A phenylalanine lies midway along a β-strand of the phosphatidylethanolamine-binding protein from the whitefly Bemisia tabaci, and a 93-residue minibinder is modelled against that strand. All structures and outcomes here come from a structural model, so the effects are plausible predictions that no experiment has checked.

Target sequence: MACRKGRYYTIIFTDPDVPKRSLPIDKEWQHWLVGNIPECDYLKGEVLSPYIGGLPYHLKYPHRYVFLVYLQPDPTPIKFDEPRLREKPVETERYHFNTGEFTEKYNLGIPIAGNFFVAGFDPDPTPTLPPILRGFLTTGGEQMQDNTTTPKTS

Starting binder: GAQEYFEMFNEDANEALEVAKKQFGAESEITEEFDEEKLYYSKTTKVKSDQLDMKIIMEPQYDPDEGKLYLSMSLSWMVNEGKELPSDFPNFN

Predicted complex (target, then binder):
């Protein structure tokens, strides 16, 4: 989707699965919150919560990472009445963010674009990787074969 | 382990995929790549419609230097110009 001239966008990036998805008592952990982004230039936006990357990979407790983009309702900037957080997490200031309450407060509507992803690593090393890869292949129900639908790069 | 990550992701991604299919009647397009020598696998599911485009990517990566399997799976969507996301589209947070 192309960004509209003279319009502003809000980016919300959170982890709803803190400390874990089955018991998310500290949801949502805010990784990035930027408002008043002119068109697609997020570097010119008003940073409410600076980006914190280096996402923890949790194979024991997998987490979702949810990235949402909203079109702001008016072609003028919003006056955000929000705390401005620090680059390094201090105490619990990143905890308990509520995307629904935030978007309702500023009339952001529903997101026009988004992404969620799951990331982690296997902390339980197996003697070989192929069994894990074979599991991926068999659960998909398709085989990587010599045909027009299965590219081979070996 | 890694199976729990696949199951968790698929539960949410399939919910979104089912809403898109019901609203638009569109079929998904699936592309897979596998290279056992490079320890590489990817699966991409694309859904295109007048209302939204959606892509699901599953791309595990093995790092032989660390001896770890990194799992990267994502669902992305973008609402087409002048359209709105259905209200029954899942909320992931």
């Amino acid at each position: 989707m192309a960004c509209r001239k003279g319009r502003y966008y809000t980016i919300i990036f959170t982890d709803p699965d803190v400390p874990k998805r089955s018991l998310p008592i500290d949801k949502e952990w805010q990784h990035w919150l930027v408002g008043n982004i002119p068109e697609c230039d997020y570097l010119k936006g008003e940073v409410l919560s600076p980006y914190i990357g280096g996402l923890p990979y949790h194979l024991k407790y997998p987490h979702r990472y949810v990235f949402l983009v909203y079109l702001q309702p008016d072609p003028t900037p919003i006056k955000f009445d929000e705390p401005r957080l620090r680059e390094k997490p201090v105490e619990t200031e990143r905890y308990h963010f509520n995307t629904g309450e935030f978007t309702e407060k500023y009339n952001l509507g529903i997101p026009i674009a988004g992404n969620f992803f799951v990331a982690g690593f296997d902390p339980d090393p197996t003697p070989t990787l192929p069994p894990i890869l074979r599991g991926f292949l068999t659960t998909g129900g398709e085989q990587m074969q010599d045909n027009t639908t299965t590219p081979k790069t070996s | 382990g890694a199976q729990e990550y696949f199951e968790m992701f698929n539960e949410d991604a399939n919910e979104a995929l089912e809403v898109a299919k019901k609203q638009f009647g569109a079929e998904s397009e699936i592309t897979e790549e596998f290279d056992e020598e490079k320890l590489y696998y990817s699966k991409t599911t694309k859904v295109k419609s007048d209302q939204l485009d959606m892509k699901i990517i599953m791309e595990p990566q093995y790092d032989p230097d660390e001896g770890k399997l990194y799992l990267s799976m994502s669902l992305s969507w973008m609402v087409n110009e002048g359209k709105e996301l259905p209200s029954d589209f899942p909320n992931f947070n």

The phenylalanine is target F116, contacted by binder F9, D12, L75 and F92. The binder's fifth strand, from L69 to V79, pairs with the target backbone from D122 to I112, while its first helix covers target P62 and V118. Each step makes one or more swaps in the binder and is compared with the parent, the best design up to that point.

Step 1, Y5H+E11V+F34Y, ranks worse than the starting design, which remains the parent. The model cannot place the variant reliably. In the parent, binder Y5 rests on target P62 and V118 to G120, binder F34 meets target L137, and binder E11 has no consistent partner. Both aromatic positions become more polar, which may suit these nonpolar patches poorly, but the three effects cannot be separated.

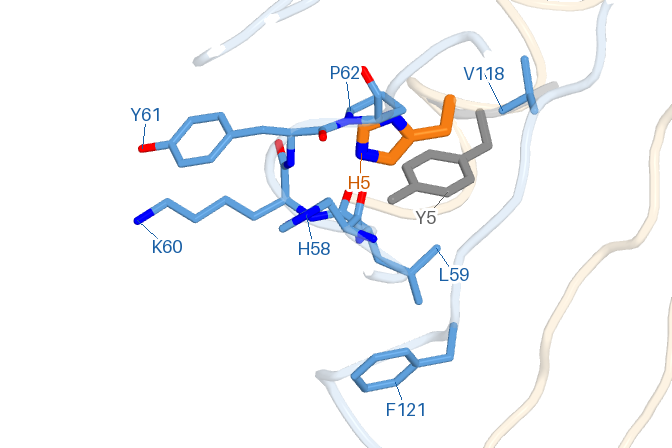
Y5H overlaid on the parent's pose near target Y61, P62 and V118, with the old side chain gray, the new one orange and target residues blue. Dashes in these pictures mark polar contacts in a single prediction; a bond that most other predictions lack is treated as absent in the text.

Step 2, S72D+W77F+N93L, gives a predicted gain and becomes the parent. Binder L93 gives up the asparagine's hydrogen bonds to target E28 and T99 and lies against P16, V66 and T99, a largely nonpolar patch that plausibly suits leucine. Binder F77 keeps the tryptophan's contacts with target L68, A113 and G114, and binder position 72 only grazes the target before and after. Elsewhere, binder A2 reaches target D122, and binder L75 loses a hydrogen bond to target N115. No single swap can be credited.

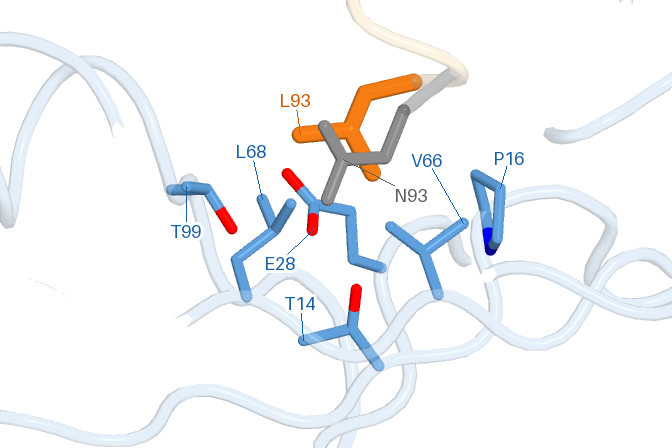
N93L among target P16, E28, V66 and T99.

In step 3, L39G underperforms in silico and is dropped. Neither residue holds a contact with the target, although the pose shifts and binder L85 meets target P111. The contacts do not explain the loss; glycine may loosen the binder's second strand.

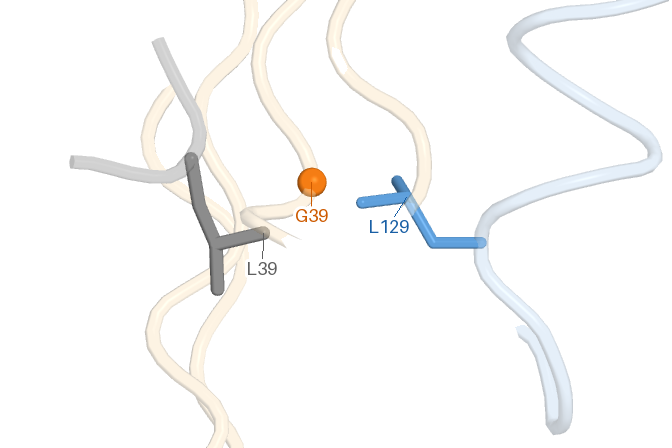
L39G near target L129, with the old binder overlaid on the new pose.

Step 4, M73K, produces a large predicted loss and is rejected. Binder M73 pairs through its backbone with target V118, whereas the variant has no dependable docking position. Lysine could make the same backbone bond, so the likelier problem is a charge beside the nonpolar valine.

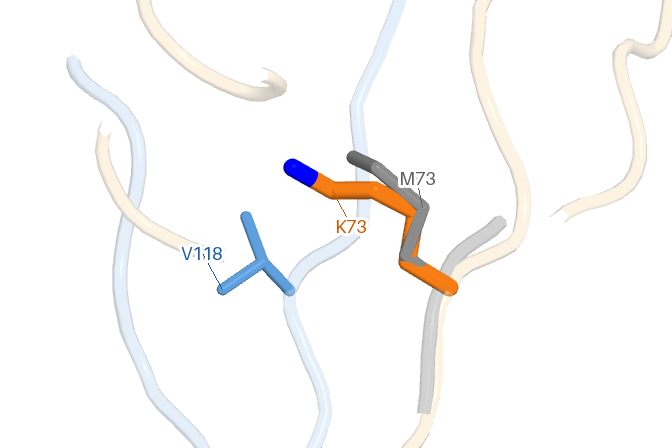
M73K beside target V118, overlaid on the parent's pose.

The step 5 swap, L75Q, is predicted to be strongly deleterious, and the parent stays. Binder L75 both bonds to the backbone of target F116 and lies against that residue. With glutamine the placement becomes uncertain, which suggests that an amide is a poor cover for the aromatic ring.

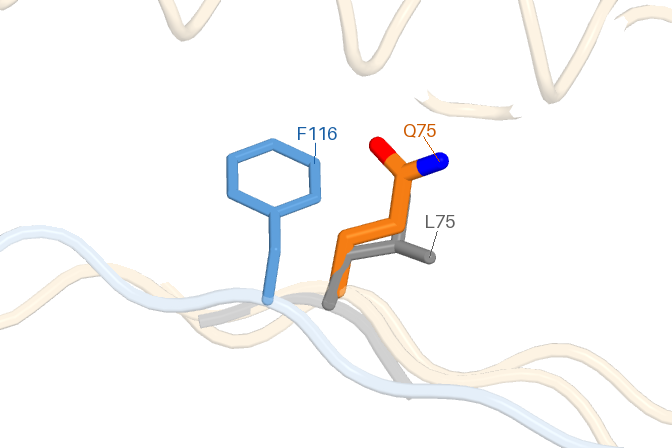
L75Q beside target F116.

With V79N in step 6, the design ranks far worse and is discarded. Binder V79 closes one end of the strand pairing through backbone bonding and nonpolar contact with target I112. Asparagine is polar and less inclined to form a strand, and either property could explain why the model no longer settles on a complex.

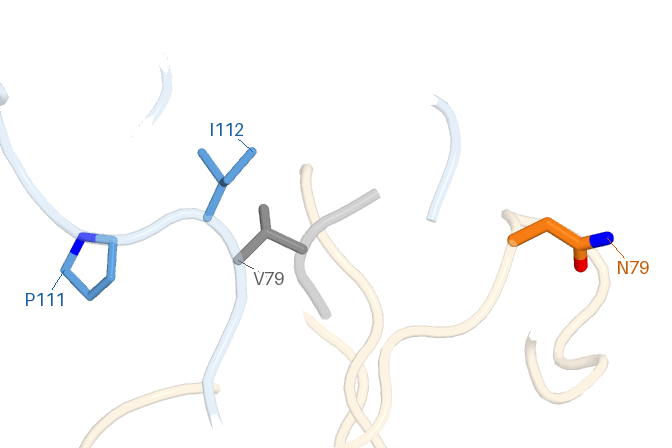
V79N near target P111 and I112, overlaid on the parent's pose.

Step 7, F9M, underperforms by a wide margin in silico and is not kept. Binder F9 spans target F116 and V118, but methionine retains only V118. The pose shifts, bringing binder M73 to target F116 and binder L85 to target P111, without making up the loss. Since methionine is also nonpolar, the position appears to need the breadth or rigidity of a ring.

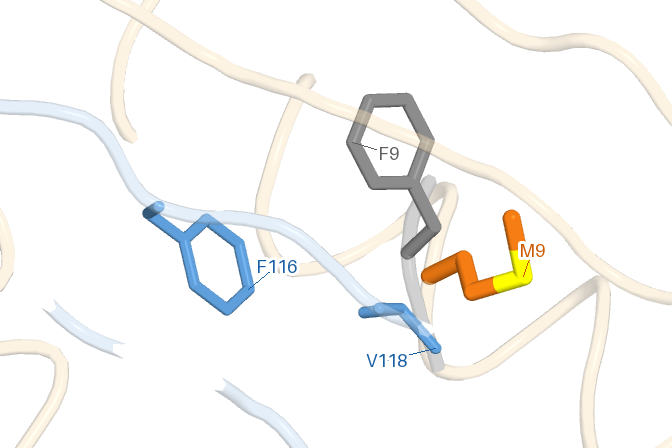
F9M facing target F116 and V118.

For step 8, A2G+Y5F+L75V, the result is a large predicted loss, and no trustworthy pose emerges. The parent, which stays, has binder A2 against target D122 and P130, binder Y5 on target P62 and V118, and binder L75 on target F116. Glycine may weaken the start of the helix and valine may fall short of F116, but neither these swaps nor the lost tyrosine hydroxyl is tested alone.

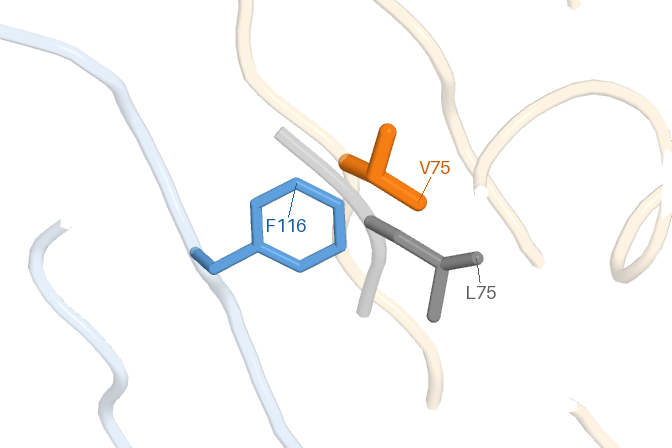
L75V beside target F116.

Step 9, Q3E+L39G+S74N, ranks far worse and is set aside, with its docking unresolved. In the parent, binder Q3 touches target P130 and binder S74 touches target F117. L39G alone gave a smaller loss, so the new charge at position 3 or the asparagine within the paired strand probably adds to it.

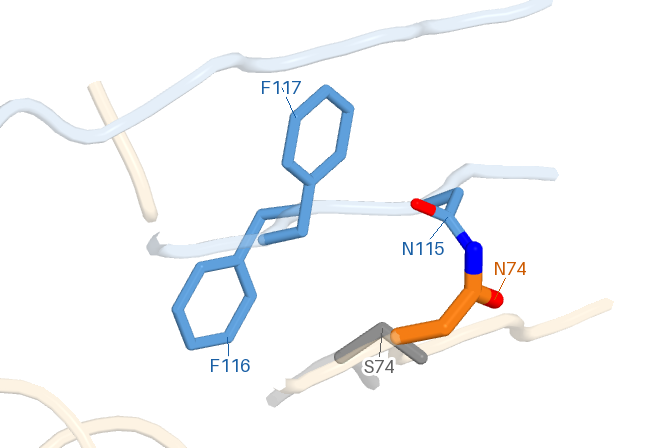
S74N near target N115, F116 and F117, overlaid on the parent's pose.

In step 10, F9L+A13S+D35M is predicted to be highly deleterious and is not carried forward. The model finds no convincing placement. Binder F9 again loses the ring that covers target F116 and V118, while binder A13 and D35 only brush target F116 and T153, respectively, in the parent. The result agrees with F9M, although leucine's share is not isolated.

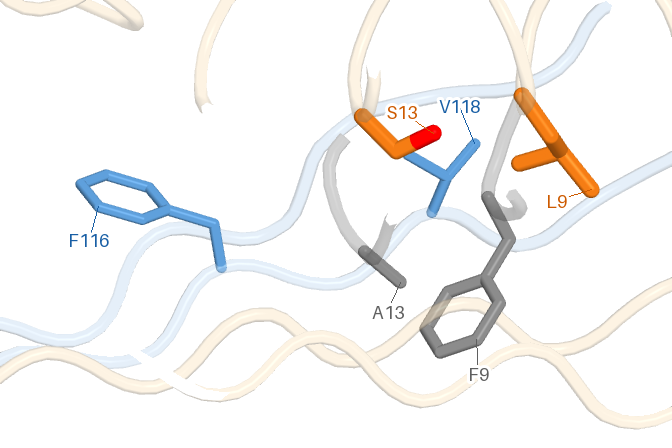
F9L+A13S near target F116 and V118.

Step 11, Q3R+L39V+L71A, gives a predicted loss, leaving the parent in place. Binder position 3 leaves target P130, position 71 loses its backbone pairing with target G120, and position 39 still has no partner. In the shifted pose, binder A2 and K68 separate from target D122 and F121. New hydrogen bonds, from binder Y5 to target G120 and from binder L75 and S76 to target N115, do not compensate. This end of the pairing seems to loosen, perhaps because alanine supports it less well than leucine.

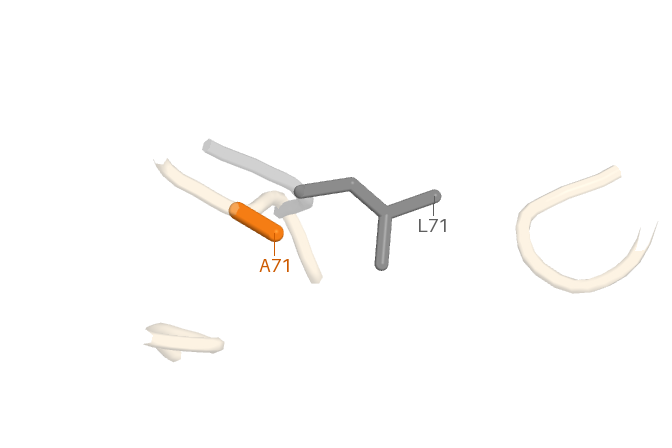
L71A, with the old binder overlaid on the new pose and no target residue close enough to be drawn.

The step 12 variant, Y5W+L71S+L75V, underperforms heavily in silico and is dropped without a reliable pose. Tryptophan adds bulk where binder Y5 meets target P62 and V118, while serine and valine shrink the binder side chains opposite target G120 and F116. Crowding, lost nonpolar packing or both could be responsible.

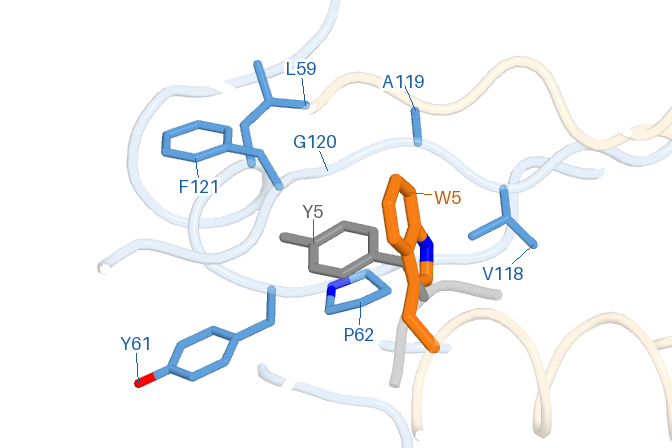
Y5W near target Y61, P62, V118 and G120.

Step 13, L71Y+L75V+F92Y, also ranks far worse and is rejected, its position on the target left uncertain. The swaps enlarge the binder residue paired with target G120 and add a hydroxyl to binder F92, which lies on target V66 and F116. L75V has now appeared in three large losses, making it a suspect, though always in company.

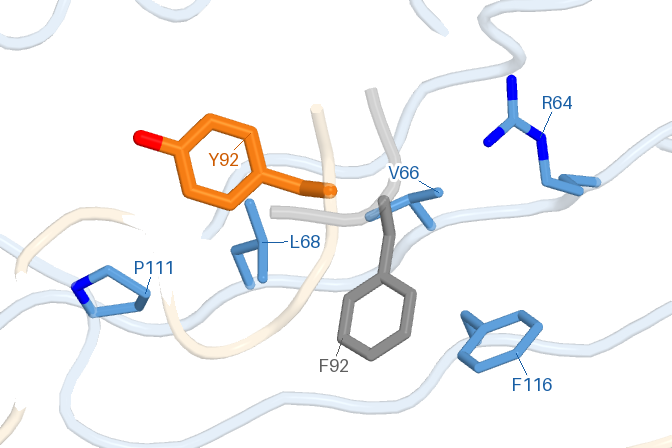
F92Y near target R64, V66 and F116, overlaid on the parent's pose.

F92Q, in step 14, brings a large predicted loss on its own, and the parent is unchanged. Binder F92 bonds through its backbone to target R64 and covers V66 and F116, but the variant cannot be docked with any certainty. Glutamine keeps the backbone, so the missing nonpolar ring is the probable cause.

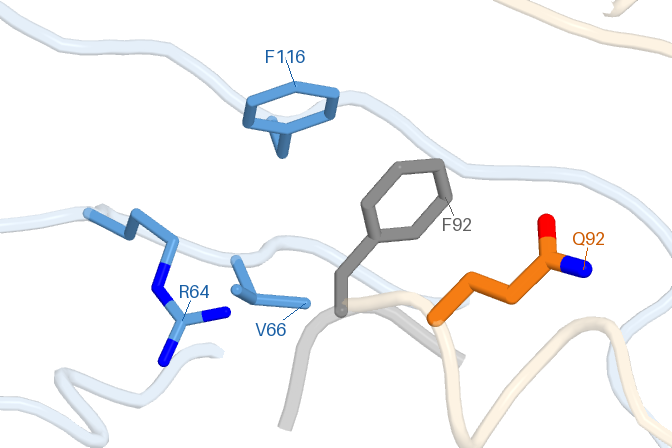
F92Q near target R64, V66 and F116, overlaid on the parent's pose.

Step 15, Y5E+F34T+F77T, is predicted to be severely deleterious and is discarded, again without a credible pose. It removes the rings of binder Y5, on target P62 and V118, of binder F77, on target L68, A113 and G114, and of the lightly engaged binder F34. Smaller polar or charged residues presumably cover these surfaces poorly, but their separate costs are unknown.

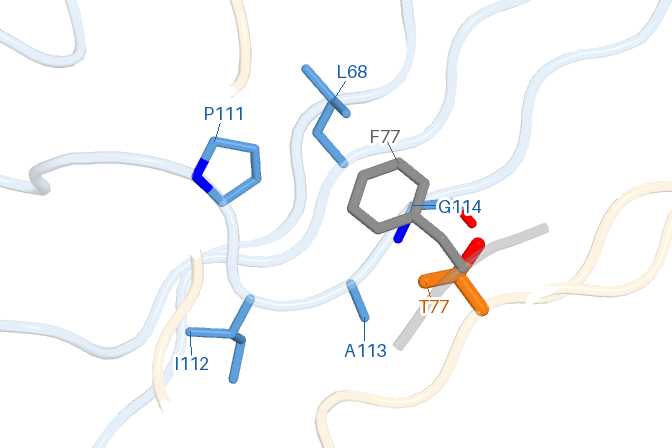
F77T near target L68, A113 and G114, overlaid on the parent's pose.

In step 16, M58Y outperforms the parent by a wide margin in silico and replaces it. Binder M58 only skims target I132, and tyrosine has no lasting target contact at all. The pose shifts, however: binder G1 gains a backbone hydrogen bond to target D124, binder E36 forms a salt bridge with target R134, and binder P60 settles on target I132. The salt bridge between binder D12 and target R21 is lost. The benefit appears indirect, possibly through altered packing within the binder.

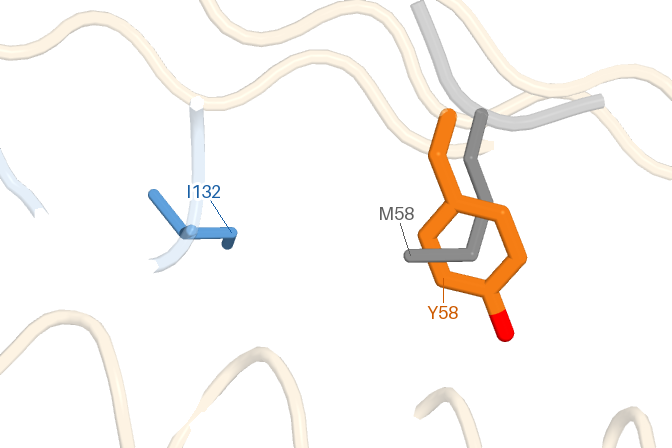
M58Y near target I132.

The best design overall carries M58Y+S72D+W77F+N93L and ranks far better than the start, with a confidently predicted interface.

Final binder: GAQEYFEMFNEDANEALEVAKKQFGAESEITEEFDEEKLYYSKTTKVKSDQLDMKIIYEPQYDPDEGKLYLDMSLSFMVNEGKELPSDFPNFL

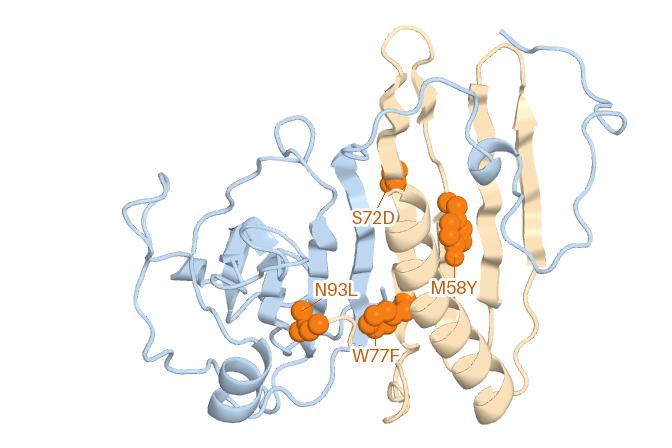
The whole final complex, with the target pale blue, the binder pale orange and side chains that differ from the start as orange spheres.

The predictions favor a binder that pairs a strand with target I112, G114, F116, V118, G120 and D122 and surrounds that pairing with nonpolar side chains. Single swaps give the firmest evidence. They favor aromatic rings at binder positions 9 and 92 against target F116, and nonpolar residues at 73, 75 and 79, opposite target V118, F116 and I112. Swaps made in groups lend weaker support to tyrosine at 5, leucine at 71 and 93, and an aromatic residue at 77.

Beyond the strand, the best model places binder F6, F34, Y41, P60 and Y62 against the nonpolar patch around target I132 and L133, with binder E36 opposite target R134. Positions with little direct contact also count, since tyrosine is preferred to methionine at 58 and leucine to glycine at 39. The predictions argue most clearly against polar or charged side chains at binder positions 73, 75 and 79, and against removing either ring from target F116.